Nanobody design against a Streptomyces RNA polymerase sigma factor

Target, a Streptomyces RNA polymerase sigma factor (possibly one domain): MTVGPPGVGTRDGDREESDARVIERSRDEPELFAVLYDRYADTVHRYAARRLGPEAAEDLMAETFVTAFQRRHTYDLERADARPWLFGIATNLVGRHRRAEARRFRALARLPAPVEHEEAVADRAVV

Starting nanobody, numbered sequentially like the target: QVQLQESGGGLVQAGGSLRLSCAASGIISNIIFVAWYRQTPGKQRERIAIIFLGGYTEYVDSVKGRFTISRDDAKNTMYLQMNSLIPEDTAVYYCNLVQRPNRKLQSFWGRGTQVTVSS

Folding the sequences together gives this model.
């Protein structure tokens, strides 16, 4: 059990709304999307930092939430938890960043660019 | 503590232009979005333009193509360029800034500036 003060109460309505409800409301009240950012920005930032290092993490975290904001109208509202959706976006952006780095390093080393199988097989992970 | 001050409102003839400014003072960091709202008497405040992380903008249909939201981060000021104004644009215009500097959401509103478009 982690040591720390007890939670400061869960009586606020914002903490009890599902992510889906926040996203649904943000379609008409875009300022409410800031609640989703508040919930998950630190988690997305840590993920980005582990995968790309601290220098790229802030930009990738911001791009994740810009993309999520743009797509909020198509979110599947039956999914109460938005974390898989946010991490799906973040994972795609990490992959795009890594492919761009790999092409740059290959060009500097004067190697031919490989065939991009990742575009043909959408579920192949980077590695 | 952040304070927002709108300026640039006033009386203008239909077809005219105005540029609203929203100057922000205080500790400003980790802005999530800035937005312009307007309100006519007896109606709910309407968000008309928003600029989100990365510079992504959205507008309500009634102002698309006529209004442009922008930011000058060096001056901590956001703008609303309003062209081709019509009498239906008459309202009090408010700016809103939302930031998260210490992992706590903060939302600030200006006092508003009146825009009156005469026919």
């Amino acid at each position: 059990m982690t040591v720390g003060p007890p939670g400061v109460g869960t009586r606020d309505g914002d903490r009890e709304e599902s992510d889906a409800r926040v996203i649904e409301r943000s379609r008409d009240e875009p300022e409410l999307f800031a609640v989703l950012y508040d919930r998950y920005a630190d988690t997305v930032h840590r993920y980005a930092a582990r995968r790309l290092g601290p220098e790229a993490a802030e930009d990738l975290m911001a791009e994740t939430f810009v993309t999520a904001f743009q797509r909020r109208h198509t979110y599947d509202l039956e999914r109460a938890d938005a974390r898989p959706w946010l991490f799906g976006i973040a994972t795609n952006l990490v992959g795009r960043h890594r492919r761009a780095e790999a092409r740059r390093f290959r060009a500097l080393a004067r190697l031919p660019a490989p065939v991009e199988h990742e575009e043909a097989v959408a579920d192949r992970a980077v590695v | 503590q952040v304070q927002l001050q709108e300026s640039g409102g006033g009386l203008v003839q239909a077809g005219g232009s105005l540029r609203l400014s929203c100057a922000a003072s205080g500790i400003i960091s980790n802005i999530i979005f800035v937005a312009w709202y307007r309100q006519t008497p007896g109606k709910q405040r309407e968000r008309i333009a928003i600029i989100f992380l990365g510079g992504y903008t959205e507008y309500v249909d009634s102002v698309k193509g006529r209004f442009t939201i922008s930011r000058d981060d060096a001056k901590n000021t956001m703008y609303l360029q309003m062209n081709s104004l019509i009498p239906e644009d008459t309202a009090v215009y408010y700016c809103n800034l939302v930031q998260r500097p210490n992992r706590k959401l903060q939302s600030f509103w200006g006092r508003g500036t009146q825009v009156t478009v005469s026919s």

All structures and effects described here are computed predictions, and no binding has been measured.

The first candidate carries p.Val98Ile in CDR3, and its predicted affinity is higher. Valine only grazes target Ala34, whereas the longer isoleucine rests against target Val8. Binder Phe33 also gains contacts with target Pro30, Phe33 and Phe69, so the benefit may come partly from neighbouring side chains settling closer. This becomes the parent sequence.

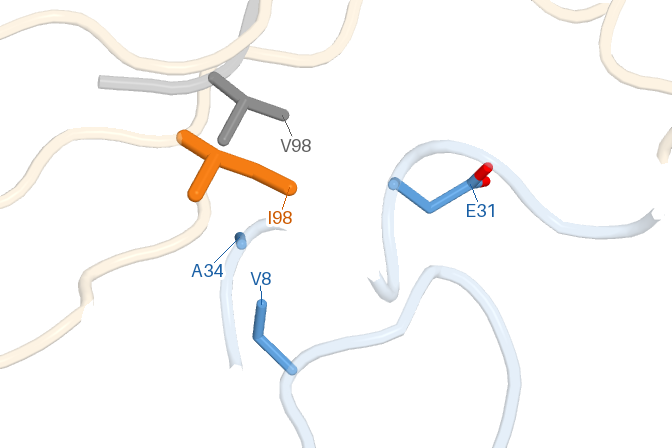
Close-up of p.Val98Ile with target Val8, Glu31 and Ala34, showing the old side chain in gray, the new one in orange and target residues in blue. Here and below, any dashes link polar atoms that lie close in one sampled model; the description keeps to bonds found in a majority of the models.

Together, p.Leu53Trp and p.Tyr56His in CDR2 are predicted to weaken binding sharply, and no reliable complex forms. In the parent, Leu53 lies against target Tyr37 and Val66, and Tyr56 against target Phe69 and Gln70. Tryptophan may be too bulky, or histidine too small and polar, but the two effects cannot be separated.

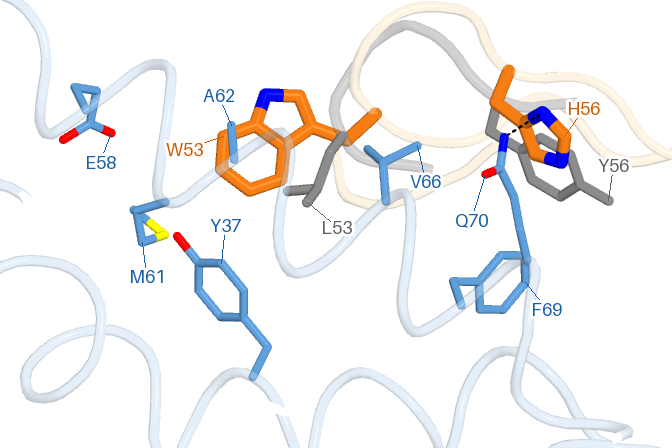
The p.Leu53Trp and p.Tyr56His mutations with target Tyr37, Val66, Phe69 and Gln70.

With p.Asn30Asp, p.Ile32Leu, p.Ile98Asp and p.Arg103Leu, predicted affinity is much lower and the binding mode is uncertain. The set reshapes the side chain touching target Ala34 and Tyr37, puts a charge where Ile98 meets target Val8, and removes the partner in a salt bridge to target Asp42. Making the binder more negative plausibly suits this acidic surface poorly.

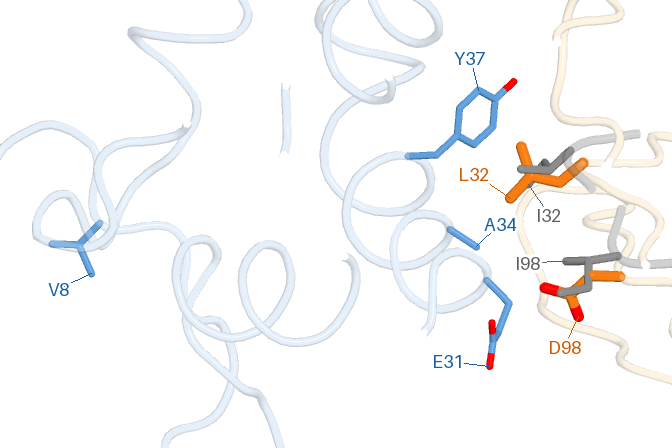
The p.Ile32Leu and p.Ile98Asp mutations with target Val8, Glu31, Ala34 and Tyr37.

Combining p.Asn30Gly, p.Phe33Ile, p.Gly55Asn and p.Arg103Gly leaves predicted affinity about the same, so the parent sequence stays. Binder positions 30 and 55 make no lasting contact before or after. Ile33 keeps only target Glu31 from the phenylalanine's broad footprint, and Gly103 gives up the salt bridge to target Asp42. Both the ring and that bridge appear dispensable, unless the other mutations compensate.

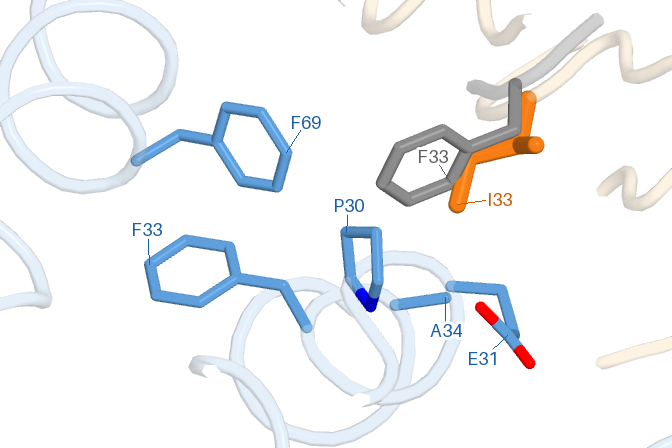
The p.Phe33Ile mutation with target Pro30, Glu31, Phe33, Ala34 and Phe69.

The CDR2 pair p.Ile50Pro and p.Phe52Pro is predicted to weaken binding greatly, leaving no dependable pose. In the parent, Ile50 touches target Pro30 and Phe69, while Phe52 sits among target Phe33, Phe65, Val66 and Phe69. Prolines offer less hydrophobic surface and lack the backbone NH, so they probably disturb both this packing and the strand supporting it.

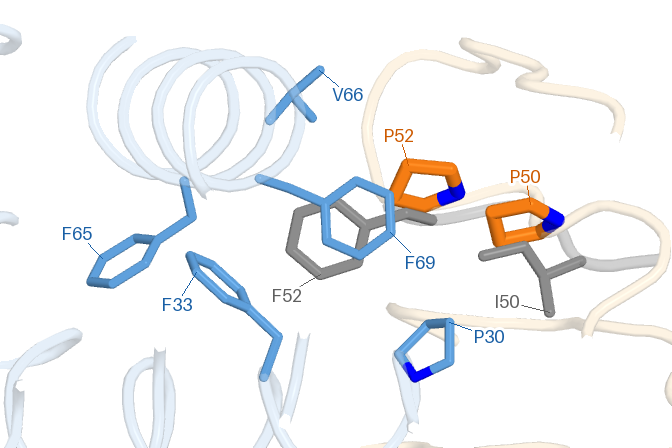
The p.Ile50Pro and p.Phe52Pro mutations with target Pro30, Phe33, Phe65, Val66 and Phe69.

On its own, p.Arg100Val in CDR3 makes predicted affinity far lower. The arginine lies along target Tyr37 and Asp38, hydrogen-bonds to the Asp38 backbone and forms salt bridges with Asp38 and Asp42. Valine retains only the Tyr37 contact, and binder Leu105 also loses touch with target Asp38. This acidic patch seems to need a long, positively charged side chain.

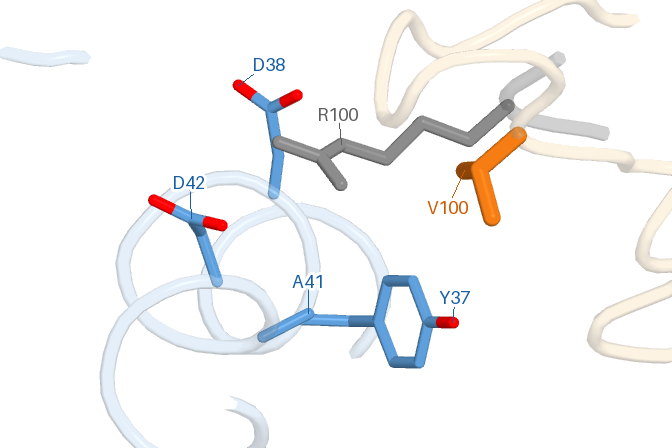
The p.Arg100Val mutation with target Tyr37, Asp38, Ala41 and Asp42.

A candidate with p.Ile50Pro, p.Glu58Gln, p.Leu105Trp and p.Ser107Gly also has much lower predicted affinity, and it cannot be placed with confidence. Glutamine lacks the charge that pairs binder Glu58 with target Arg72, and tryptophan adds bulk where Leu105 meets target Ala34 and Asp38. Ser107 only brushes target Val8 in the parent. The recurring proline is a suspect, though it is not tested alone.

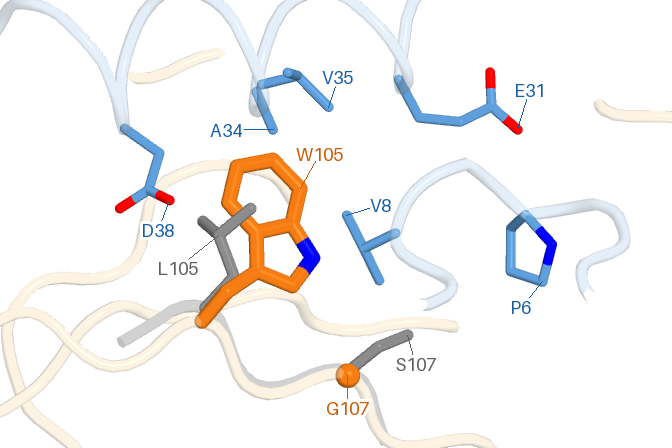
The p.Leu105Trp and p.Ser107Gly mutations, overlaid on the parent pose, with target Val8, Ala34, Val35 and Asp38.

Pairing p.Arg100Asn with p.Leu105Val is predicted to weaken binding severely. Val105 still touches target Ala34 and Asp38, but Asn100 keeps only target Tyr37, losing the salt bridges and backbone hydrogen bond. Binder Arg47 also ends up near the like-charged target Arg72. The resemblance to the valine result at position 100 suggests that polarity cannot replace arginine's reach and charge.

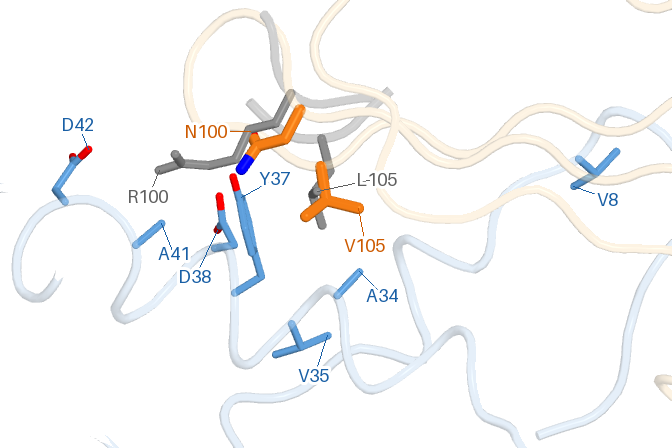
The p.Arg100Asn and p.Leu105Val mutations with target Ala34, Tyr37, Asp38 and Asp42.

Predicted affinity is lower with p.Leu105Phe in CDR3. The ring keeps leucine's contacts with target Ala34 and Asp38 and adds Val35, while binder Phe33 loses touch with target Phe33. These small shifts do not clearly explain the decline.

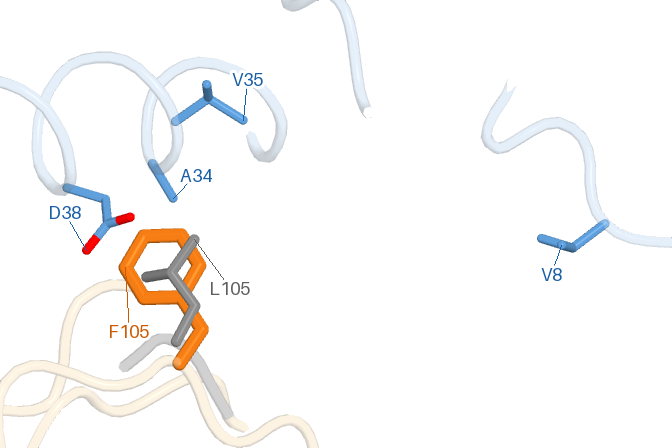
The p.Leu105Phe mutation with target Val8, Ala34, Val35 and Asp38.

The set p.Asn30Gln, p.Ile32Val, p.Phe33Leu and p.Phe52Tyr yields far lower predicted affinity. Gln30 stays clear of the target, Val32 preserves the contacts with target Ala34 and Tyr37, and Leu33 touches only target Glu31. Tyr52 loses target Phe65, and binder Ile50 loses target Phe69. A hydroxyl may fit poorly in the hydrophobic patch around position 52, although the mutations cannot be judged individually.

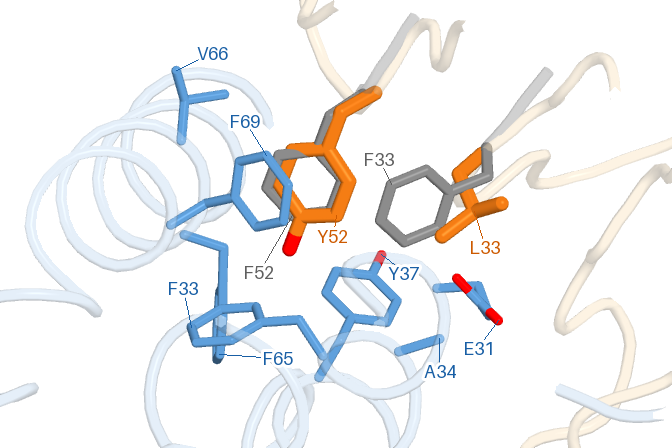
The p.Phe52Tyr and p.Phe33Leu mutations with target Glu31, Phe33, Phe65, Val66 and Phe69.

The CDR1 mutation p.Asn30Tyr has essentially no effect on predicted affinity and is not kept. Neither side chain makes steady contact with the target, so the added ring presumably has nothing to contribute.

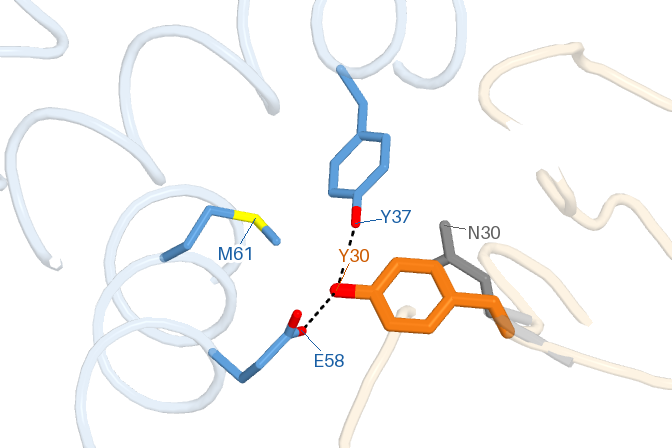
The p.Asn30Tyr mutation with target Tyr37, Glu58 and Met61.

Introducing p.Phe33Val in CDR1 with p.Ser107Asn in CDR3 is predicted to strengthen binding. Val33 touches only target Glu31, and Asn107 loses serine's faint contact with target Val8. Elsewhere, binder Tyr37 now packs against target Glu31, and Ile98 against target Glu31 and Ala34. Removing the ring may let these neighbours approach, but smaller residues at 33 do not always accompany a gain, and Asn107 may contribute. Both mutations enter the parent sequence.

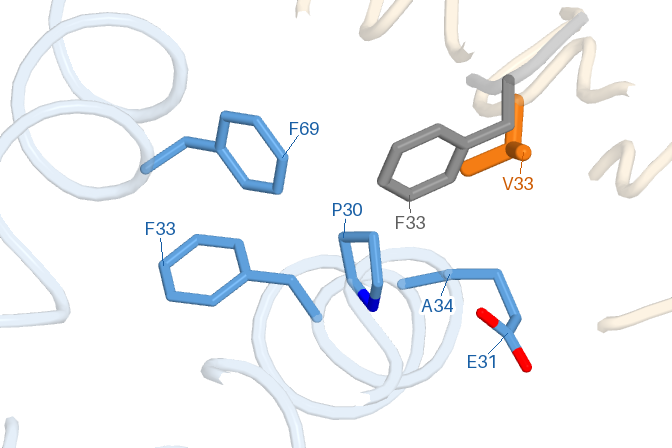
The p.Phe33Val mutation with target Pro30, Glu31, Phe33, Ala34 and Phe69.

With p.Ile32Met, p.Tyr56Leu, p.Ile98Phe and p.Leu105Met, predicted affinity is far lower and no convincing complex emerges. In the parent, binder Ile32, Ile98 and Leu105 all touch target Ala34, while Tyr56 covers target Val66, Phe69 and Gln70. Every replacement is hydrophobic, which suggests that shape matters as well as character at one or more of these positions.

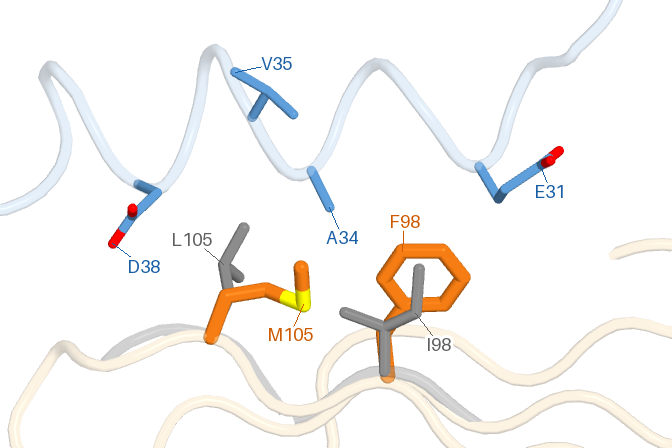
The p.Leu105Met and p.Ile98Phe mutations, overlaid on the parent pose, with target Glu31, Ala34, Val35 and Asp38.

In CDR2, p.Gly54Arg is predicted to weaken binding, although neither residue holds a contact with the target. The pose shifts: binder Arg47 and Ile50 engage target Glu31, binder Tyr37 and Ile98 lose their packing against it, and Tyr56 leaves target Val66. The loop may depend on glycine's backbone freedom.

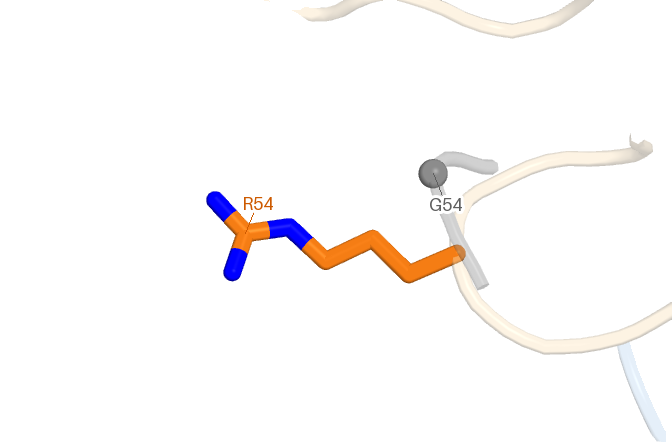
The p.Gly54Arg mutation, with no target residue near enough to be drawn.

Predicted affinity is also lower for p.Leu53Tyr in CDR2. Leucine nestles among target Tyr37, Ala62, Phe65 and Val66. Tyrosine keeps Tyr37 and Ala62, reaches Met61 and hydrogen-bonds to target Glu58, but gives up Phe65 and Val66. The new polar contact apparently does not repay the lost hydrophobic fit.

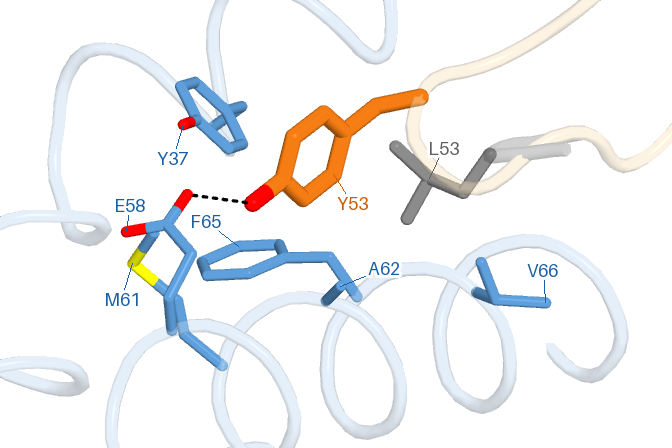
The p.Leu53Tyr mutation with target Tyr37, Glu58, Met61, Ala62, Phe65 and Val66.

Applied to the current parent sequence, p.Leu105Phe leaves predicted affinity roughly unchanged and is not adopted. The pose moves, with the ring adding target Arg11 and Arg15 to leucine's Ala34, Val35 and Asp38, and binder Trp109 meeting target Pro5. The contrast with its earlier result suggests that this mutation's effect depends on the surrounding sequence.

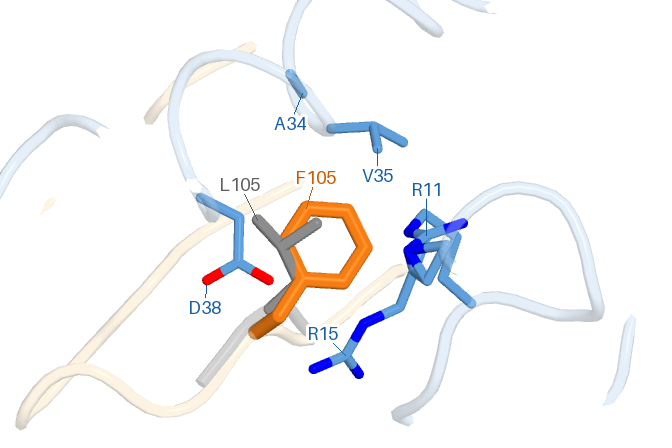
The p.Leu105Phe mutation, with the parent overlaid on the new pose, beside target Arg11, Arg15, Ala34, Val35 and Asp38.

For p.Ile32Val, p.Gly55Leu, p.Pro101Lys and p.Asn102Asp together, predicted affinity is higher. Val32 keeps target Ala34 and Tyr37, Leu55 adds packing against target Val66, and positions 101 and 102 remain out of steady contact. The pose shifts, giving binder Arg47 a salt bridge to target Glu31, while Ile50 replaces binder Tyr37 and Ile98 in packing there and Leu53 loses target Phe65. A similar exchange accompanies p.Gly54Arg, so the new leucine contact is a more plausible contributor, though it is not isolated. All four mutations join the parent sequence.

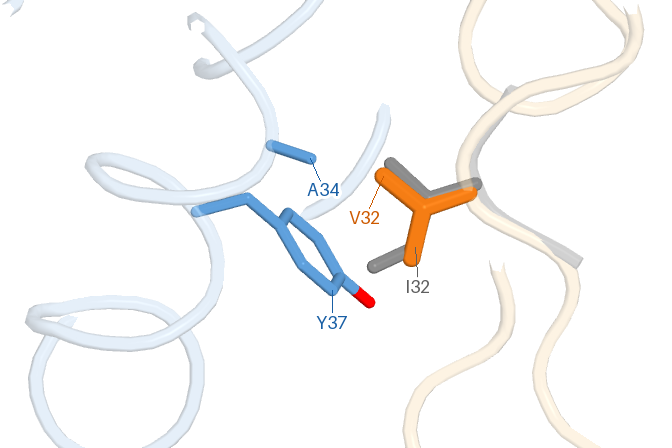
The p.Ile32Val mutation with target Ala34 and Tyr37.

The combination p.Val32Ile, p.Phe52Tyr, p.Tyr56Met and p.Leu105Phe is predicted to weaken binding drastically, with no trustworthy pose. Ile32 is present in earlier parents and Phe105 costs less on its own. That casts suspicion on positions 52 and 56, whose original rings both cover target Val66 and Phe69.

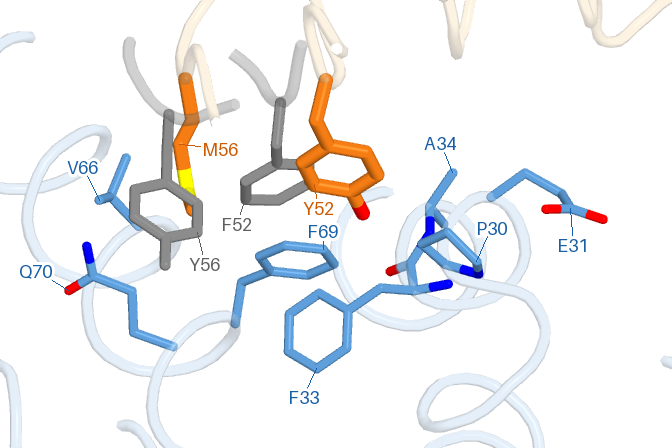
The p.Phe52Tyr and p.Tyr56Met mutations with target Phe33, Val66, Phe69 and Gln70.

The best design carries p.Ile32Val, p.Phe33Val, p.Gly55Leu, p.Val98Ile, p.Pro101Lys, p.Asn102Asp and p.Ser107Asn. Its predicted affinity is far higher than that of the starting nanobody, and its interface is modelled with confidence.

Final sequence: QVQLQESGGGLVQAGGSLRLSCAASGIISNIVVVAWYRQTPGKQRERIAIIFLGLYTEYVDSVKGRFTISRDDAKNTMYLQMNSLIPEDTAVYYCNLIQRKDRKLQNFWGRGTQVTVSS

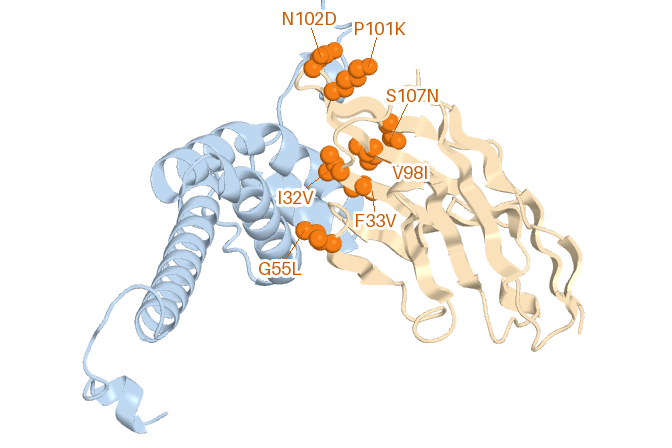
The final complex, with the target in pale blue, the binder in pale orange and side chains that differ from the start as orange spheres.

The predictions favor a binder that pairs positive charge with the target's acidic patch and fits closely against its hydrophobic helical surface. The clearest requirement is binder Arg100, facing target Asp38 and Asp42, while Arg103 appears less important. In CDR2, they favor Phe52 against target Phe33, Phe65, Val66 and Phe69, flanked by Ile50, Leu53, Leu55 and Tyr56. Support for most of these comes from grouped mutations, with only Leu53 tested alone.

Around target Ala34, the predictions favor aliphatic side chains: valine or isoleucine at binder position 32 and leucine at 105, with Val33 and Ile98 nearby. At the edge of the best design's interface, binder Tyr37 and Arg47 make polar contacts with target Glu31, and binder Glu58 pairs with target Arg72. Position 30 appears tolerant.

The changes to avoid, by these predictions, are a short neutral residue at 100, a large aromatic at 53, arginine in place of Gly54 and, less certainly, prolines at 50 or 52 and replacement of the rings at 52 and 56. Extra contacts alone are a poor guide, since phenylalanine at 105 touches more of the target without raising predicted affinity.